Side-chain replacements in a minibinder against a Maribacter protein

The starting design is a helical minibinder of 79 residues. It lays its second and third helices across strands and loops of its target, the Por secretion system C-terminal sorting domain-containing protein from Maribacter.

Target: MKNVLLYFIFITTIHVGFSQSNKHEISVDIKNTIKIKVFPNPATNVINVLGLNNSPNASIIITDIYGTQVISHQWVINHNALNIPINKLEKGIYLITIQTEHQNIHRKFFKE

Starting design: SIDELLERETLALRDSLLEMLKNYTSPGGILLKKIVVESAAGFIKEMSDDDDSDAEKMIDWEQFARWLRAQVESFIASQ

Modelled complex:
Amino acid sequence: MKNVLLYFIFITTIHVGFSQSNKHEISVDIKNTIKIKVFPNPATNVINVLGLNNSPNASIIITDIYGTQVISHQWVINHNALNIPINKLEKGIYLITIQTEHQNIHRKFFKE
Amino acid sequence: SIDELLERETLALRDSLLEMLKNYTSPGGILLKKIVVESAAGFIKEMSDDDDSDAEKMIDWEQFARWLRAQVESFIASQ
Repeated sequence: MKNVLLYFIFITTIHVGFSQSNKHEISVDIKNTIKIKVFPNPATNVINVLGLNNSPNASIIITDIYGTQVISHQWVINHNALNIPINKLEKGIYLITIQTEHQNIHRKFFKE
Repeated sequence: SIDELLERETLALRDSLLEMLKNYTSPGGILLKKIVVESAAGFIKEMSDDDDSDAEKMIDWEQFARWLRAQVESFIASQ
């Protein structure tokens, strides 16, 4: 609860300090310079994903090397990020796919 | 350097979240503690391996920290 309030205060402070034109330009620049990051690799218990656009309807799919969906979830992205528990996956190579109305992201990772 | 600062902040975040979870001994609590530890170590390595600017690294850390903290708080609220 308190951490969510601090999050809102931080975002509100940034917006108050910028004009509408500055907000637009800054948002575009941030998207253009922020790379999608998927870590750790190798992974044991979790995959973290940063640099996502917020979305009310994100499809997250993890497939094995045979194309079988081993994890499939619909999530709301509120913090430009996700973490995905993978502890129940067997050791091997996987493809994570994240689809939203703004982004279609594919990344490989190795589960240890 | 920014890498050293963010490493210290990430380790502090890790320790704070583990303290919040210390009495949660269910399988879900144990898993979340492992996720917190692995995520912190992974972020430190990702940040040090990346050639991003200081500003990009600060944005990445804010996204990472806010989401990880929210996951821990959501878990506690669900108990």

From helix 2, binder L31, I35 and E38 gather around target N45, while S39 hydrogen bonds to target N48. Binder F43 and F64 cover target F39 and L50, acidic side chains surround target K37, and binder W67 lies along target H79 to N83. All structures and outcomes here are computed, not measured, and real binding may differ.

Each round is compared with the parent sequence, meaning the best design so far. Replacements are always in the binder.

Round 1. Does the E38W/W67S variant bind less well than the starting design?

Prediction: Yes, far less well. In the parent sequence, E38 hydrogen bonds to the backbone of target T44 and N45, and W67 supplies a broad packing surface. The variant cannot be placed reliably, and either loss could be responsible.

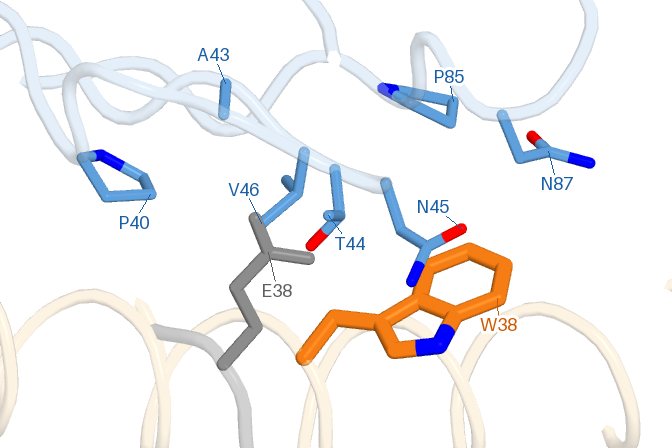
E38W near target T44, N45 and V46, with the old side chain gray, the new one orange and target residues blue. Dashes in these pictures mark polar contacts in a single prediction; only those that persist from model to model count as bonds in the text.

Round 2. Should we worry that L31Y might wreck binding?

Prediction: Yes, binding is expected to worsen sharply. Leucine rests against target N45 and N87. Tyrosine adds hydrogen bonds to both and reaches target P85, but the binder shifts and its I35 loses P85. The larger ring seems to cost more in fit than its bonds repay.

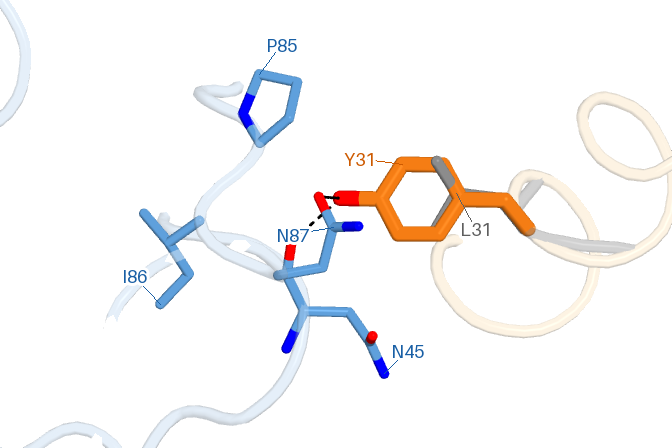
L31Y beside target N45, P85 and N87.

Round 3. Does I35L/D51W weaken the interaction?

Prediction: Yes, the modelled interaction weakens greatly. I35 fits against target N45, V46 and P85, whereas loop residue D51 has no steady partner. That makes losing isoleucine's shape a plausible cause, but the variant has no dependable pose and neither replacement is tested alone.

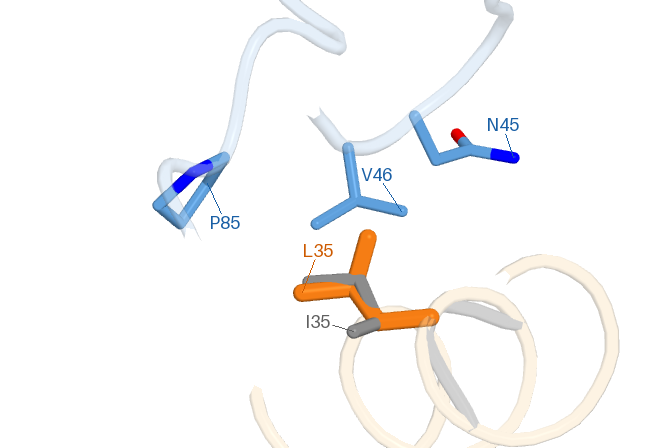
I35L, overlaid on the parent pose, with target N45, V46 and P85.

Round 4. Would I59F make a stronger or a weaker candidate?

Prediction: Neither; it seems equivalent. I59 has no lasting target contact. Phenylalanine reaches target I34, but the pose moves and binder Q63 loses its hydrogen bond to the backbone of target G51. Gain and loss may cancel.

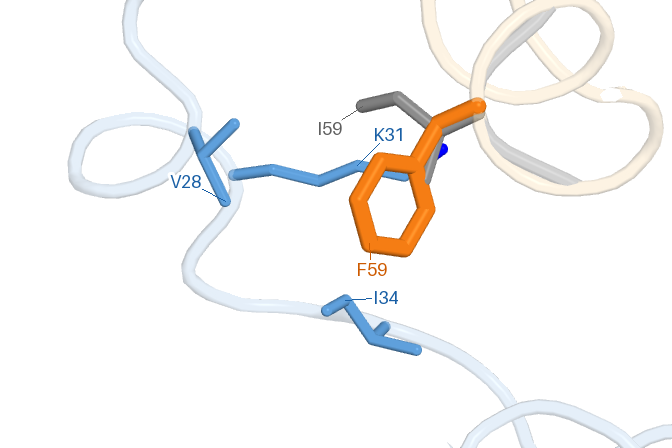
I59F with target V28, K31 and I34.

Round 5. Is there any binding benefit from L31Y/R66N?

Prediction: None; it is a predicted liability. Tyrosine makes the same new bonds as before, again with a shift that parts binder I35 from target P85. Position 66 only grazes target H79 with either side chain. The penalty is smaller than for L31Y alone, hinting that removing arginine helps.

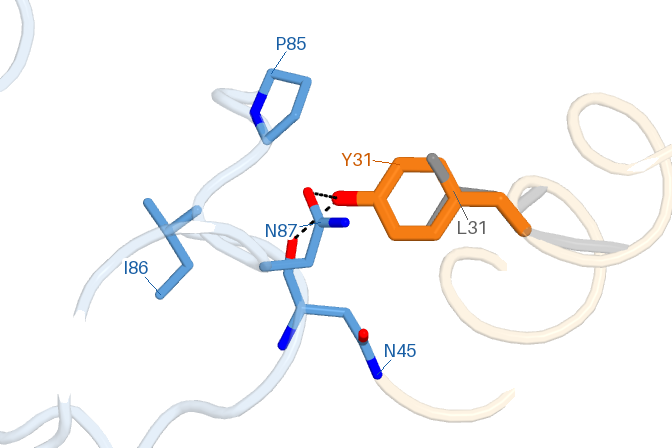
L31Y in the paired variant, near target N45, P85 and N87.

Round 6. Does R66G make this a better binder?

Prediction: Yes, it is expected to. Arginine and glycine both merely brush target H79, so the contacts do not explain the gain, and glycine usually makes a helix less stable. R66G joins the parent sequence.

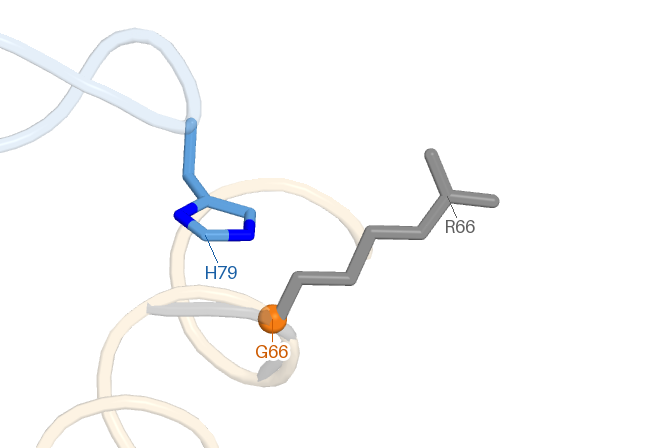
R66G near target H79.

Round 7. Does E38D/E46Y bind less well than the new parent sequence?

Prediction: Yes, much less well. Aspartate, a carbon shorter than glutamate, holds target N45 but loses P40, T44 and V46. Y46 keeps the packing against target K37 and F39 and adds a hydrogen bond to K37. The shortened reach at 38 looks the likelier cause, though it is not isolated.

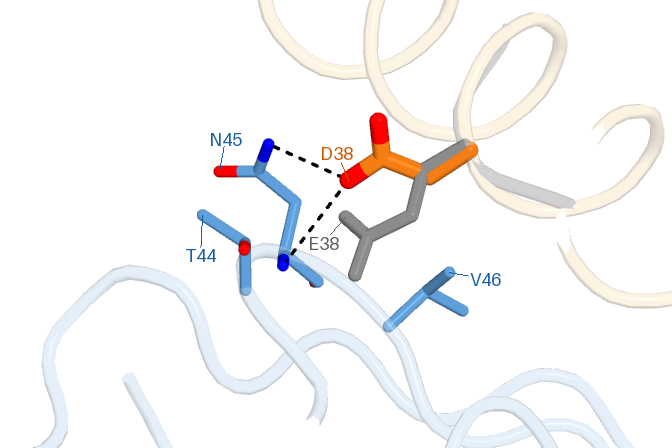
E38D with target T44, N45 and V46.

Round 8. Is there reason to fear that G42W spoils binding?

Prediction: Yes, computed binding is far worse. G42 sits on helix 2, just touching target F39 and P40. With tryptophan, no reliable arrangement emerges, probably because there is no room for so large a ring.

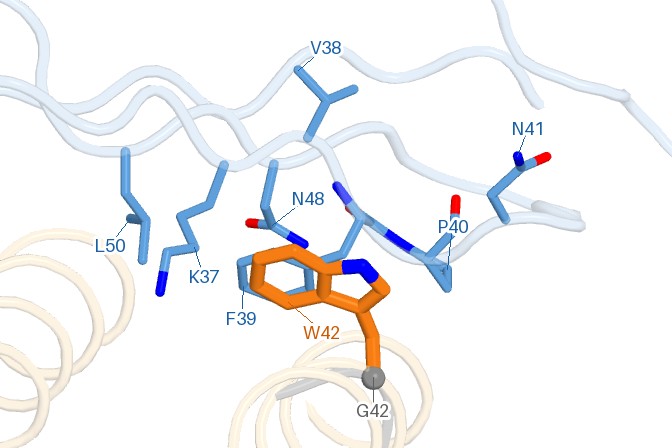
G42W, overlaid on the parent pose, near target F39, P40 and N48.

Round 9. Does A55S loosen the binder's hold on the target?

Prediction: No, the modelled interaction is essentially unaffected. Neither alanine nor serine at this helix 3 position keeps a target contact, so the added hydroxyl appears to find no partner there.

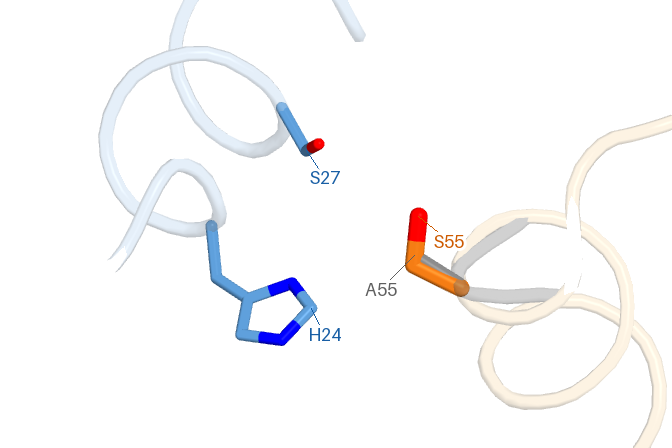
A55S with target H24 and S27.

Round 10. Would E38Y/E46H be a stronger or a weaker candidate?

Prediction: Much weaker, it seems. The pair removes both the glutamate bonded to target T44 and N45 and the one lying against target K37 and F39. The variant's placement is too uncertain to read new contacts, but a change at 38 again accompanies a large loss.

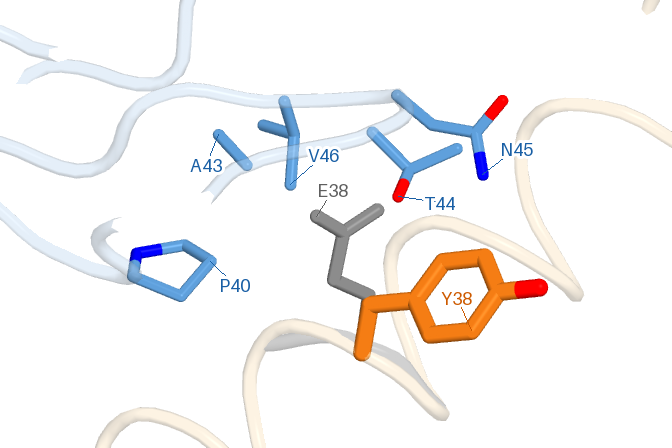
E38Y, overlaid on the parent pose, near target P40, T44 and N45.

Round 11. Does binding gain anything from D3N?

Prediction: No benefit and no harm are expected. Position 3 lies on helix 1 and engages the target as neither aspartate nor asparagine, so its charge seems unimportant.

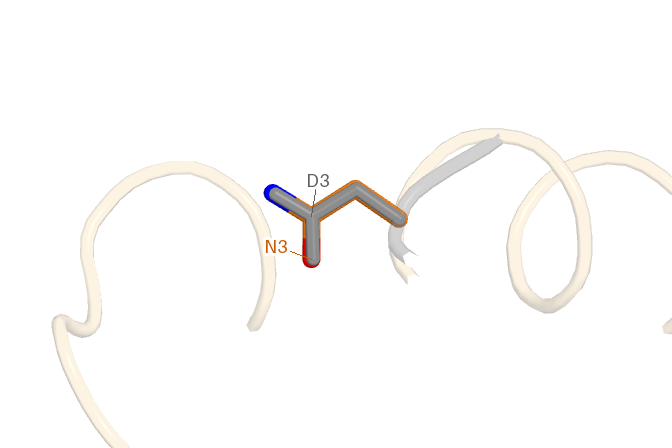
D3N, with no target residue close enough to draw.

Round 12. Does Q71S improve the binder?

Prediction: Yes, modelled binding improves. Serine keeps glutamine's hydrogen bond to target N83, and binder I35 recovers the packing against target N45 seen at the start. A shorter side chain may make the same bond while giving up less freedom of motion. Q71S is carried forward with R66G.

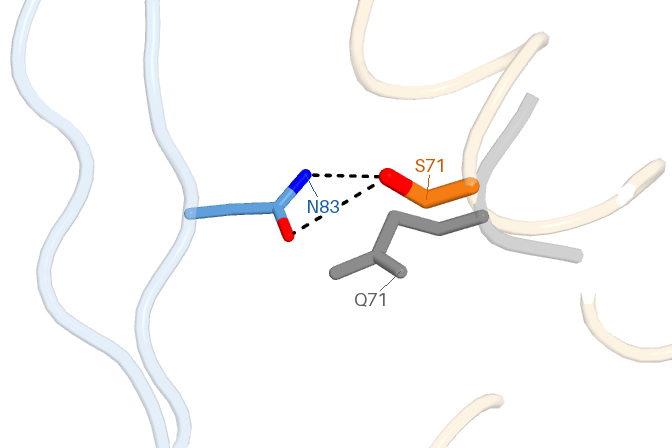
Q71S beside target N83.

Round 13. Does D50S/W67I bind less well than this parent sequence?

Prediction: No, it is expected to bind better. Serine gives up the salt bridge from D50 to target K37. Isoleucine loses tryptophan's contacts with target W75 and H79 but keeps A81, L82 and N83. The pose shifts: binder S39 gains a hydrogen bond to target N83 as binder S71 loses its own, and binder D60 meets target L50. A compact hydrophobic residue may let the helices settle better, though the credit belongs to the pair. Both enter the parent sequence.

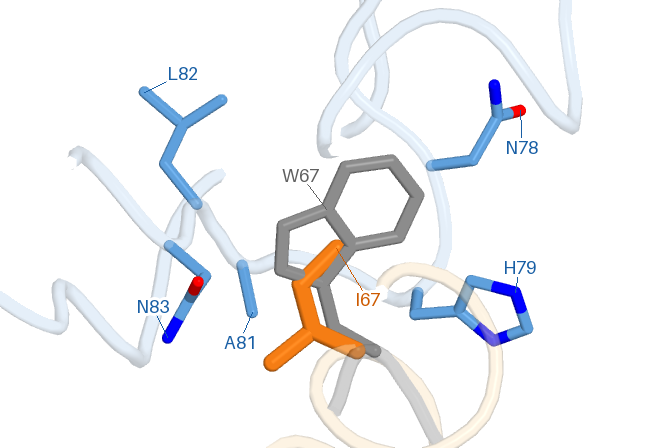
W67I with target H79, A81, L82 and N83.

Round 14. Should we be concerned that F64L/I67F harms binding?

Prediction: Yes, binding is expected to worsen. L64 keeps target L50 but loses F39, while F67 touches the same residues as isoleucine. Binder K34 gains contact with target N45, and binder S39 loses its bond to target N83. Thinner packing at 64 or added bulk at 67 could be responsible.

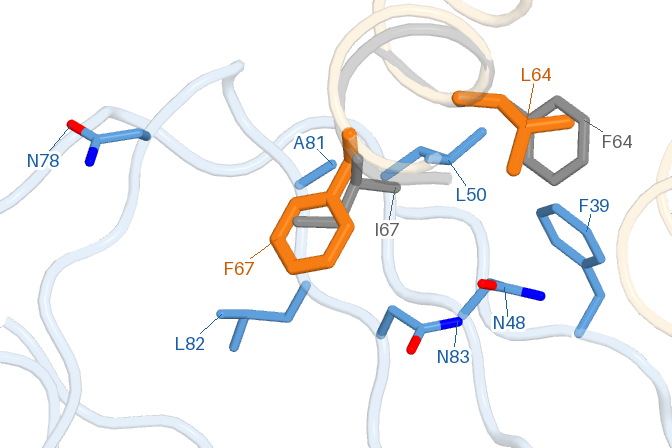
F64L/I67F with target F39, L50, A81 and N83.

Round 15. Does L32F weaken the interaction?

Prediction: No, the computed interaction is about the same. Neither side chain holds a steady target contact. Elsewhere, target N83 trades its hydrogen bond with binder S39 for packing against binder S71.

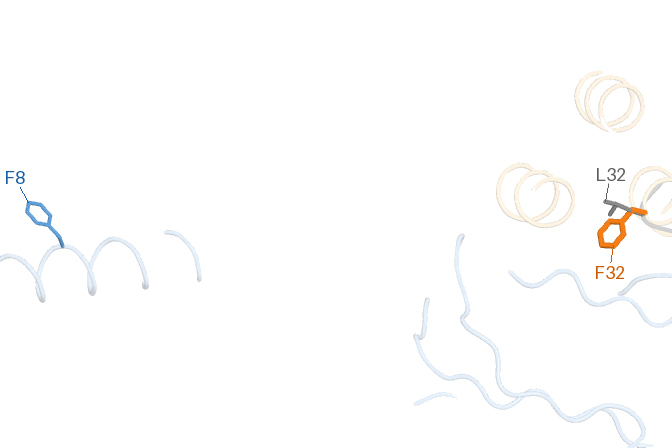
L32F with target F8.

Round 16. Is F64L/S71T a stronger or a weaker candidate?

Prediction: Neither; it appears comparable. This time L64 keeps target F39 and loses L50, and threonine, like serine, only skims target N83. Binder S39 again loses its bond to N83. Since leucine is tolerated here, suspicion for round 14 leans toward I67F, unless S71T is compensating.

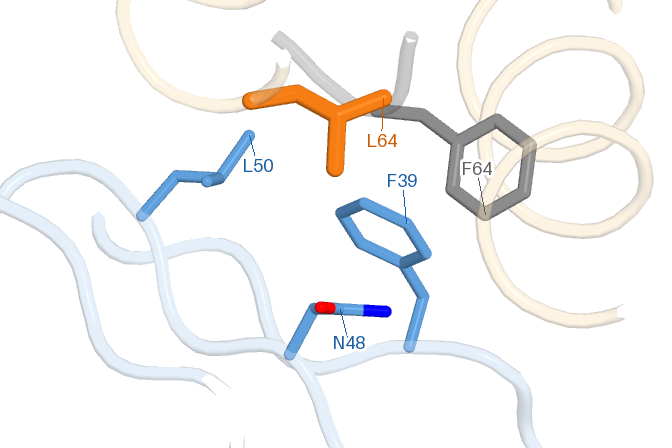
F64L with target F39, N48 and L50.

Round 17. Does D52G bring any binding benefit?

Prediction: No expected benefit, and no harm. Glycine drops the salt bridges from D52 to target K35 and K37, and the pose shifts. These loop charges may contribute little, as is common where water competes for them.

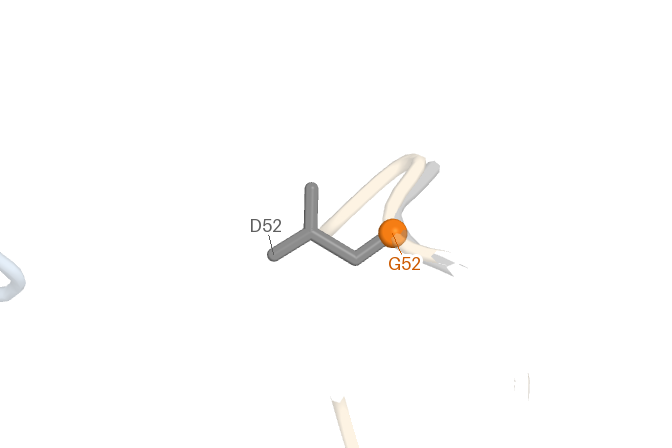
D52G, with no target residue near enough to show.

Round 18. Does E38L/D60K make a better binder?

Prediction: No, a far worse one is expected. Leucine still touches target N45, but loses glutamate's hydrogen bonds and wider packing, and binder I35 loses N45 too. K60 replaces a salt bridge to target K37 with a like charge against it, although it keeps target L50 and bonds to the backbone of target K35. Binder S50 also gains a hydrogen bond to K37. Either replacement could explain the loss.

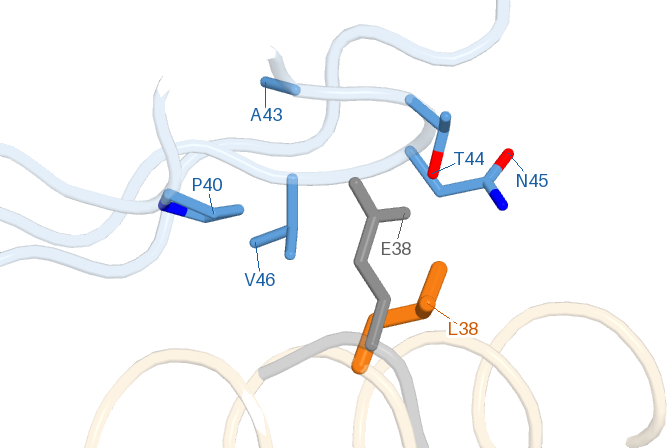
E38L with target P40, T44, N45 and V46.

The best design overall is the round 13 variant, carrying D50S/R66G/W67I/Q71S. It has a well-defined modelled interface and is predicted to bind far better than the start.

Final design: SIDELLERETLALRDSLLEMLKNYTSPGGILLKKIVVESAAGFIKEMSDSDDSDAEKMIDWEQFAGILRASVESFIASQ

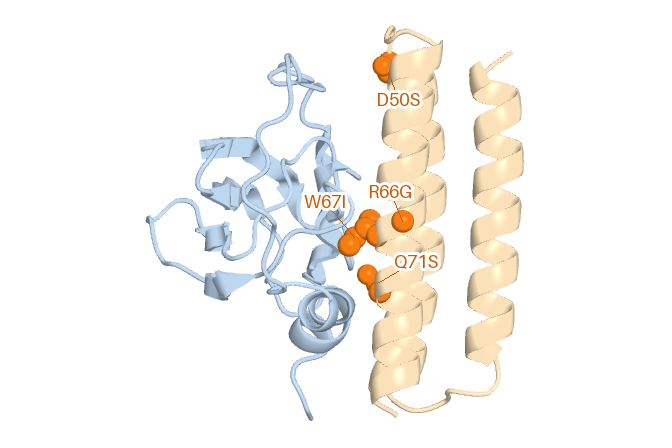
The final complex, with the target pale blue, the binder pale orange and side chains that differ from the start as orange spheres.

What, then, does this target want? On binder helix 2, the predictions favor glutamate at 38, with the reach and hydrogen bond acceptors to engage the backbone of target T44 and N45. Every variant that replaces it fares far worse, although each carries a second replacement. Nearby, they favor leucine over tyrosine at 31 and glycine over tryptophan at 42, with less direct support for isoleucine at 35.

In the best model, binder F43 and F64 cover the hydrophobic patch at target F39 and L50, S39 and Q63 supply hydrogen bonds, and E46 and D60 meet target K37. On helix 3, the predictions favor glycine at 66, serine at 71 and a compact isoleucine at 67 against target A81 to N83, the last together with serine at loop position 50. The salt bridges from binder D52 appear dispensable.

The predictions argue against crowding binder positions 31 and 42 with aromatic rings, and against disturbing E38. They also warn against judging a replacement by the bonds it adds, because new bonds can come at the expense of its neighbors' fit.